# Binder changes at the interface with an Asp23/Gls24 family protein

The target was an Asp23/Gls24 family envelope stress response protein from the Terrabacteria group.

Target sequence: MSETDQTAERDQTGEPTEPAPQTNESWSPDAVDAVESAVLGVPGVAELYRAKPTLQSAVAAVQRISARGEPPRVVVDGDVLRVVIATDGFAPAPQVARAVHDAALAAAEAAGHALSRVDVRVARVG

Starting minibinder: SEEFVFTFRLDKNPKKGSAIVIFHTADGKKEVFIPNVEEMTSQELLDLAKQYGADKLEIKWKAD

All structures and binding effects described here came from computation, not from measurement.

## The binder's first strand and its neighbours

The first candidate combined L10A/L45A. Leu10, in the binder's first strand, packed on Arg98 and His101 of a target helix and formed a backbone hydrogen bond with target Val118. Leu45, in the binder's helix, rested on target Pro94. The pair was predicted to weaken binding relative to the starting design, the initial incumbent. No reliable pose emerged. Removing hydrophobic bulk was a plausible cause, but neither change could be singled out.

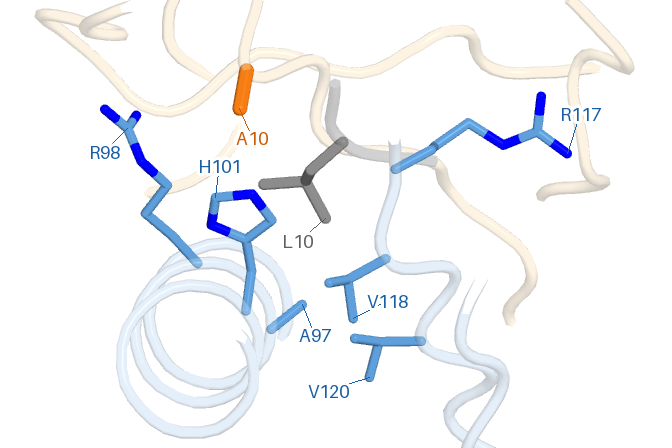
L10A, with the variant laid onto the earlier design's pose, near target Arg98, His101 and Val118 (old side chain gray, new one orange, target residues blue). Dashes in these pictures mark polar contacts in a single prediction; some don't hold up in repeat predictions, and the text doesn't count them.

F8Y/L10R altered the same leucine together with binder Phe8, which lay against target Ala93, Pro94, Ala97, Val120 and Val122 and paired with the Val120 backbone. Carrying these changes, the modelled complex appeared less stable than the incumbent's, and its geometry was uncertain. A hydroxyl may suit that nonpolar patch poorly, and an arginine may be repelled by target Arg98.

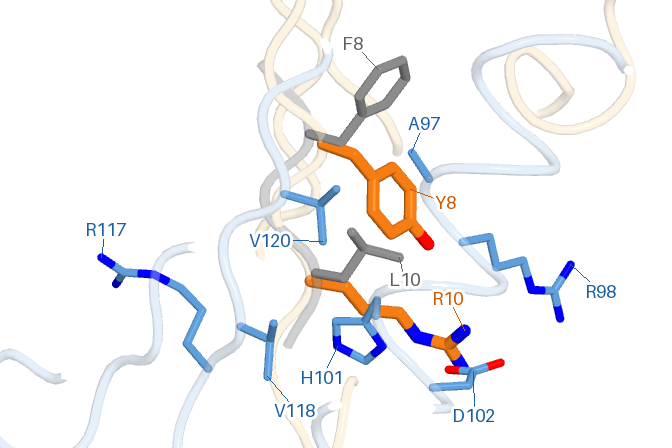
F8Y/L10R with target Ala97, Arg98, His101 and Val120.

F8W/R9M replaced Phe8 and its neighbour, binder Arg9, which touched target Asp119 and sat near the like charge of target Arg117. This variant was expected to bind more weakly than the incumbent. It could not be placed with confidence. Tryptophan may have been too large for the patch, or methionine may have forfeited an attraction to Asp119.

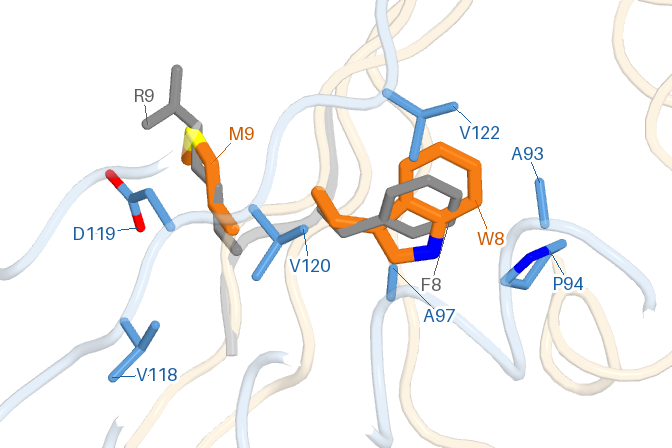
F8W/R9M with target Pro94, Ala97, Asp119, Val120 and Val122.

L10N changed only the binder leucine that packed on target Arg98 and His101. Against the incumbent, the variant was the weaker predicted binder, again without a dependable pose. Asparagine is close to leucine in size but polar, which suggested that the site needed a hydrophobic side chain.

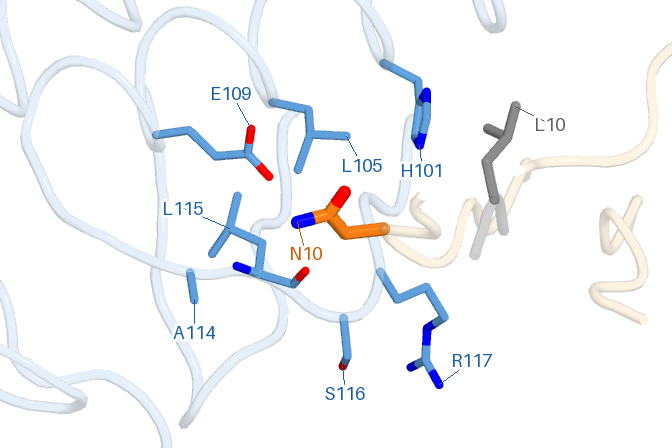
L10N, with the variant laid onto the earlier design's pose, near target His101, Leu105 and Arg117.

P14L lay in the loop after the binder's first strand, where Pro14 packed on target Arg98 and His101 and its backbone hydrogen-bonded to Arg98. The change counted as a loss for predicted binding. The binding mode was unresolved, but proline's ring restricts the backbone and may have held the loop in shape. The starting design remained the incumbent.

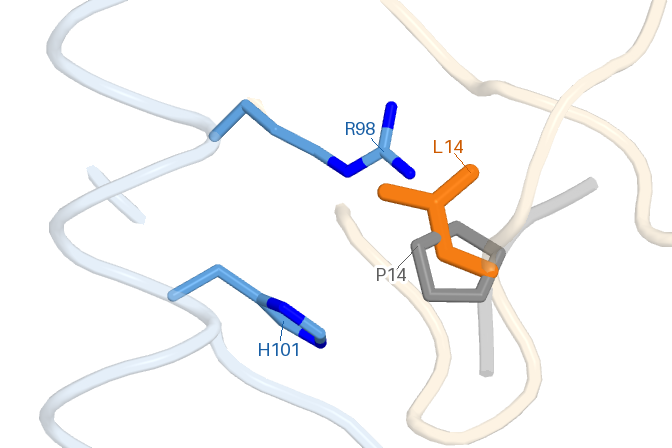
P14L beside target Arg98 and His101.

## The binder's helix and the strand pairing

S42N replaced a serine in the binder's helix that hydrogen-bonded to the backbone of target Ala93 and touched Val125. Predicted recognition of the target was greatly improved over the incumbent. Asn42 bonded to the backbones of both Ala91 and Ala93 and packed on Pro92 and Val125. Its longer amide side chain probably reached loop backbone that serine could not. The gain came despite the loss of Phe8's packing on target Val120 and of the polar links from binder Pro14 and Glu38 to target Arg98. S42N was carried forward as the new incumbent.

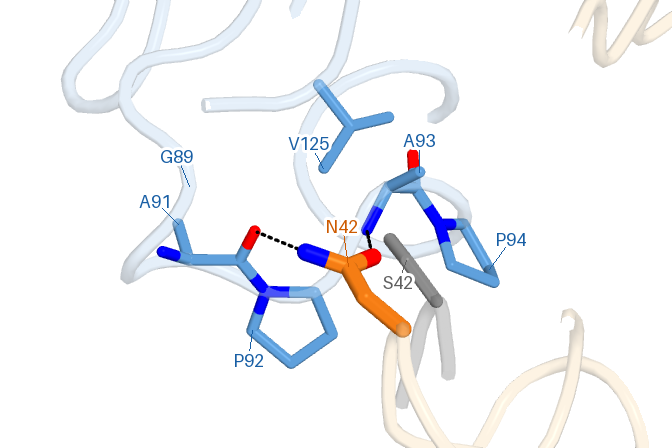
S42N with target Ala91, Pro92, Ala93 and Val125.

T7I changed a threonine in the binder's first strand that only grazed target Val120 and Arg121. It left computed binding about as it was. Ile7 packed on Arg121, and binder Glu38 regained its salt bridge with target Arg98, but these contacts apparently added little. The change was not kept.

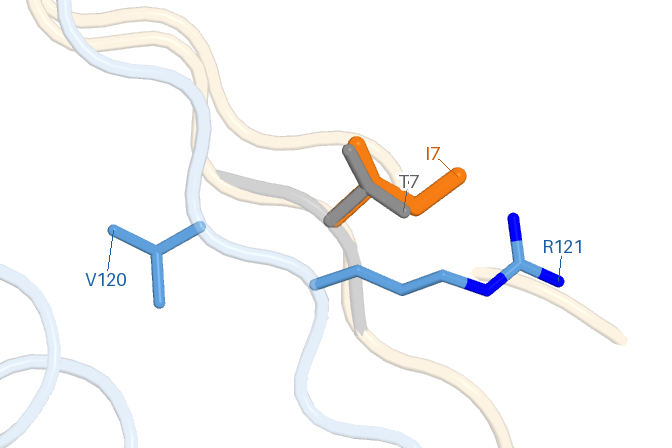
T7I beside target Val120 and Arg121.

R9E/D11L reversed one charge on that strand and removed another. In the incumbent, binder Arg9 formed a salt bridge with target Asp119, and the backbone of binder Asp11 hydrogen-bonded to target His101. With both changes, the modelled complex appeared far less stable. Glu9 put a negative charge beside Asp119, while Leu11 packed on target Arg117 and lacked the His101 bond. Trading attraction for repulsion was a likely cause, although the change at position 11 may have contributed.

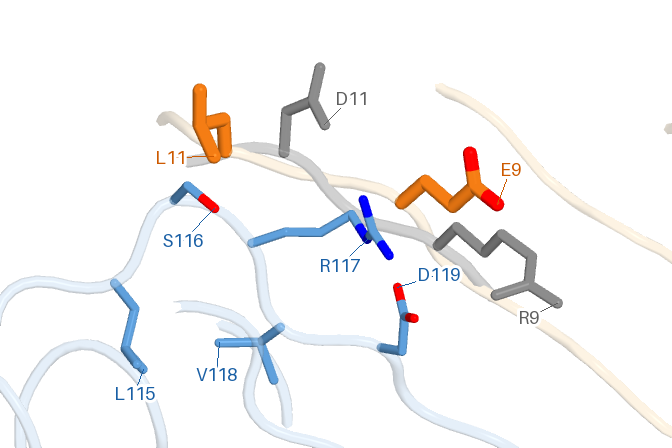
R9E/D11L with target Ser116, Arg117 and Asp119.

L10A was then tested alone, shortening the binder side chain that lay on target Arg98 and His101. The variant was expected to bind much more weakly than the incumbent. Ala10 made only glancing contacts and no longer paired with target Val118, and binder Lys12 lost its backbone bond to target Ser116. New contacts from binder Pro14 and Glu38 did not compensate. A bulky side chain here appeared to keep this end of the strand seated.

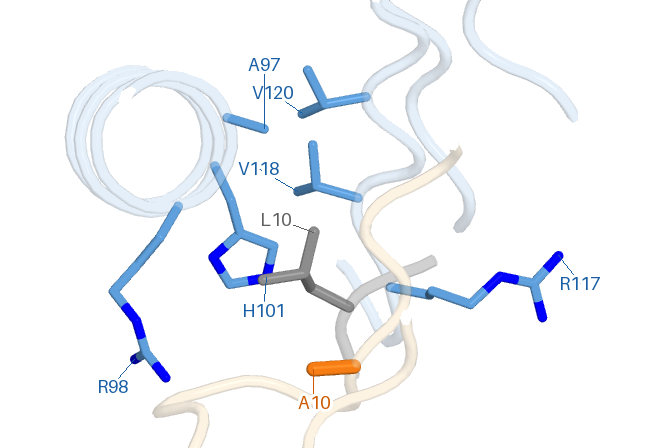
L10A with target Arg98, His101, Val118 and Val120.

## The binder's loops and nearby strand positions

E3N lay near the binder's N-terminus, where Glu3 brushed target Ala123 and Arg124. Variant and incumbent were predicted to bind about equally. Asn3 made no lasting contact, consistent with a position that contributed little, and the change was dropped.

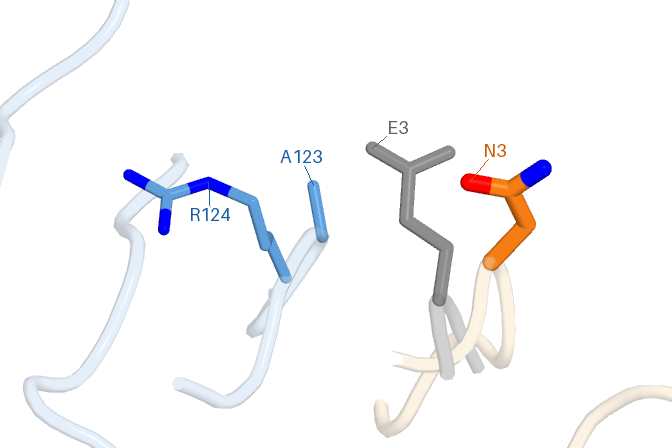
E3N near target Ala123 and Arg124.

V37W enlarged a binder loop residue that scarcely reached target Pro94. It amounted to a large loss for predicted binding. Trp37 did pack on Pro94, and other contacts appeared, including one between binder Trp61 and target Arg98. However, binder Leu10 lost its packing on Arg98, and binder Pro14 came away from both Arg98 and His101. The large ring seemed to gain its contact by disturbing more valuable ones.

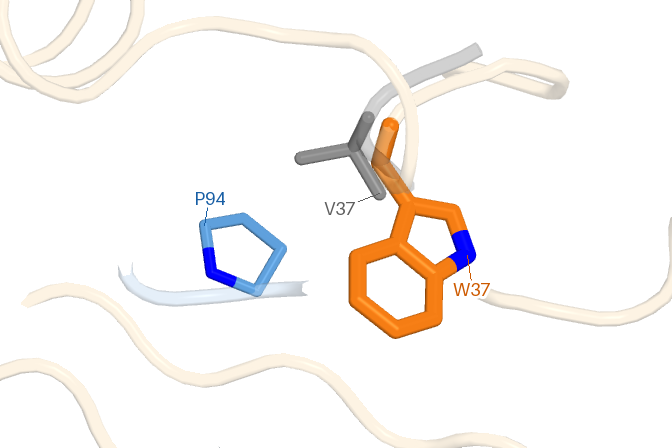
V37W beside target Pro94.

L10K/D11A replaced the binder leucine that lay on target Arg98 and His101, along with the aspartate whose backbone bonded to His101. Modelled recognition was far poorer than in the incumbent. Both new residues made backbone hydrogen bonds to His101, but Lys10 retained neither leucine's packing nor its pairing with target Val118. A positive charge near Arg98 was probably unfavourable, in line with the other polar replacements at position 10, though D11A was not tested separately.

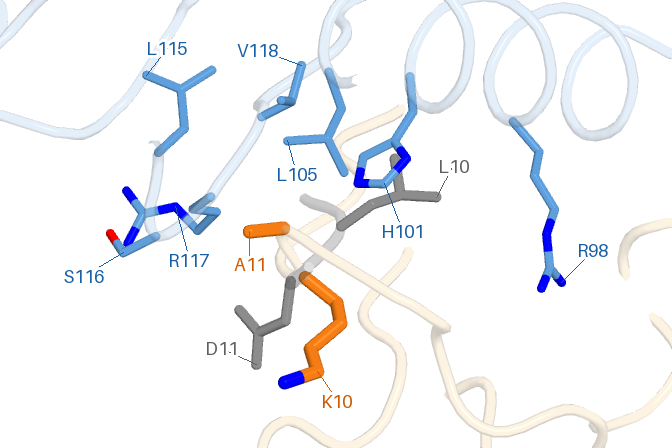
L10K/D11A with target Arg98, His101 and Val118.

T41R changed the loop residue just before the binder's Asn42, a threonine in marginal contact with target Pro92. It was predicted to weaken binding. Arg41 found no steady partner, while binder Phe8 regained target Val120 and binder Glu38 regained its salt bridge. The contacts did not explain the decline. Threonine often caps the start of a helix, so an effect on the binder's own structure was possible.

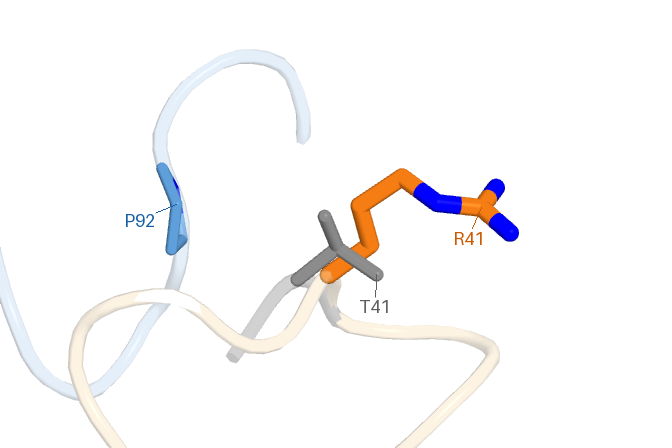
T41R near target Pro92.

T7M/T41H replaced both lightly engaged binder threonines, one near target Val120 and Arg121 and the other near Pro92. The computed complex appeared less stable than the incumbent's. Met7 packed on Arg121, His41 stayed clear of the target, and binder Lys12 lost its contact with target Leu105, while some contacts formed elsewhere. The earlier single changes pointed toward position 41 as the cause, without establishing it.

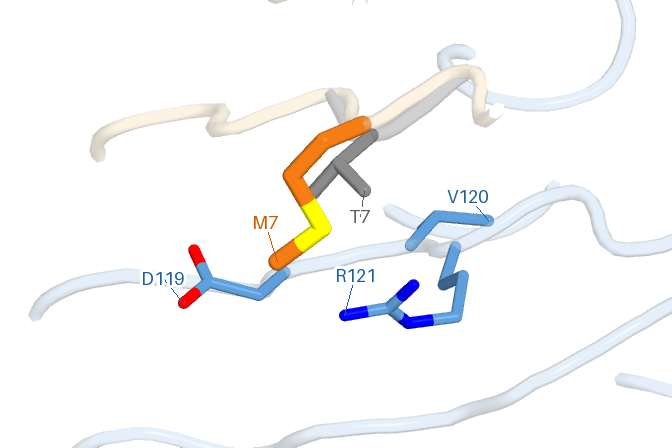
T7M with target Asp119, Val120 and Arg121.

K12R kept the charge of a binder loop lysine that packed on target Leu105 and Ser116, formed a salt bridge with Glu109 and paired with the Ser116 backbone. The variant was expected to bind more weakly than the incumbent. Arg12 preserved these interactions except the packing on Ser116, and it added a hydrogen bond to the backbone of target Leu115. The contacts offered no clear explanation, although the broader guanidinium group may have fitted less well.

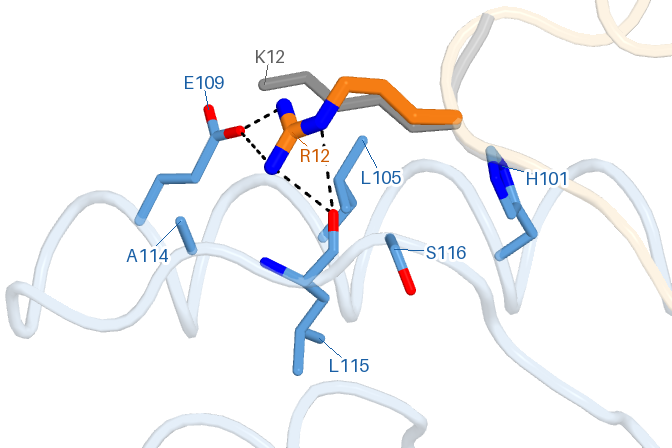
K12R with target Leu105, Glu109, Leu115 and Ser116.

## Packing on the target's C-terminal stretch and helix

F6I/T7F moved an aromatic ring one place along the binder's strand. Phe6 paired with the backbone of target Val122 and packed on Val125, while Thr7 lightly touched Val120 and Arg121. The variant and the incumbent were about level in predicted binding. Ile6 kept the backbone bond but lost Val125. Phe7 took over the Arg121 contact from binder Val5, and Phe8 regained target Val120. Gains and losses may have cancelled, and the S42N design remained the incumbent.

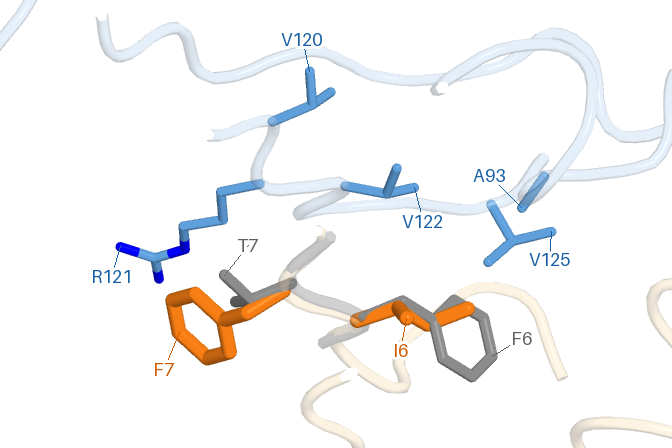
F6I/T7F with target Val120, Arg121, Val122 and Val125.

L46F changed a leucine in the binder's helix that had no persistent contact with the target. It counted as a gain for predicted binding. Phe46 reached target Val125, which binder Phe6 and Asn42 already touched, and binder Ser1 came to rest on target Arg124. The ring probably covered more of the nonpolar valine. L46F was kept, making S42N/L46F the incumbent.

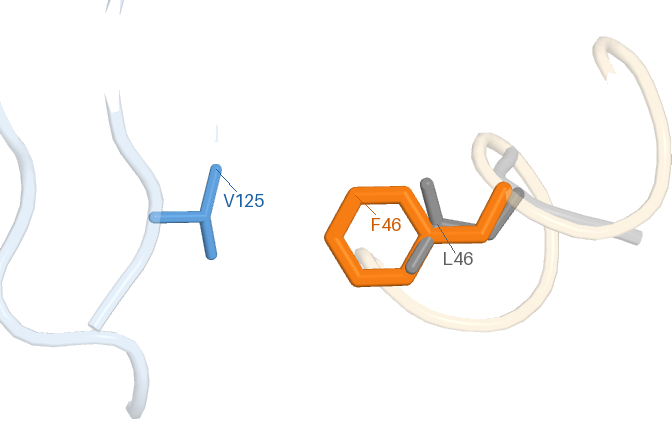
L46F beside target Val125.

L10F/D11P replaced binder Leu10, still lying on target Arg98 and His101, and Asp11, with its backbone bond to His101. Predicted recognition improved over the incumbent. Phe10 kept leucine's contacts, including the Val118 pairing, and extended to target Ala97 and Val120. Pro11 retained the His101 bond. Binder Glu38 linked to target Gln95 and Arg98, while binder Trp61 left target Pro94. The aromatic ring may have filled the space between the target's helix and strand more fully, and proline may have stiffened the backbone, but their contributions were not separated. Both were kept.

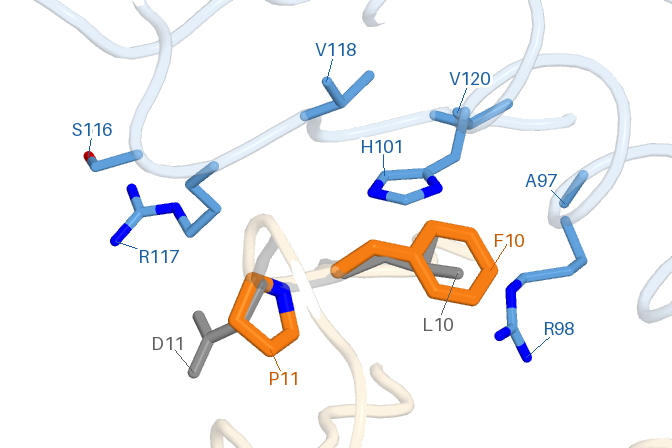
L10F/D11P with target Ala97, Arg98, His101, Val118 and Val120.

## The resulting interface

The best design overall carried L10F/D11P/S42N/L46F. It was predicted to bind far better than the starting design, and its interface was modelled with confidence.

Final sequence: SEEFVFTFRFPKNPKKGSAIVIFHTADGKKEVFIPNVEEMTNQELFDLAKQYGADKLEIKWKAD

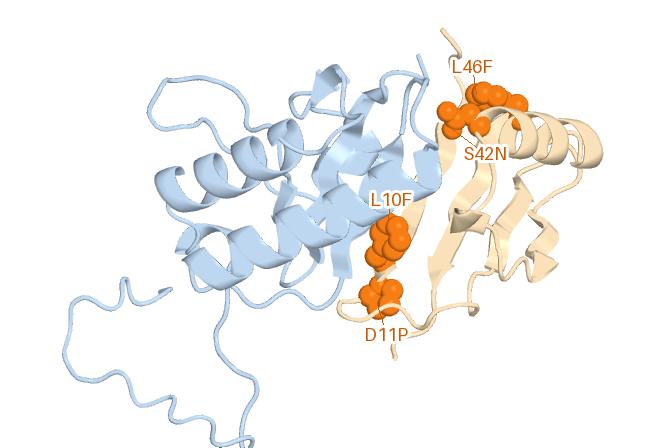
The whole final complex, with the target pale blue, the binder pale orange and the side chains that differ from the start as orange spheres.

The predictions favoured a binder whose backbone at positions 6, 8, 10 and 12 paired with target Val122, Val120, Val118 and Ser116. Binder position 10 needed a large hydrophobic side chain against the target helix: leucine, or phenylalanine as tested alongside Pro11. Phenylalanine remained the choice at position 8, although its alternatives were tried only in pairs. In the binder's helix, the models preferred Asn42, whose amide bonded to the backbone of target Gly89, Ala91 and Ala93 in the final design, and an aromatic Phe46 against target Val125. They also supported keeping binder Arg9 opposite target Asp119, Lys12 opposite Glu109, and Pro14 against Arg98 and His101.

The predictions disfavoured small, polar or positively charged residues at binder position 10, tryptophan at 37, arginine at 12 and, less certainly, an acidic residue at 9. Both variants that replaced Thr41 also fared worse. Binder positions 3 and 7 appeared tolerant, and added contacts at the rim did not by themselves improve predicted binding.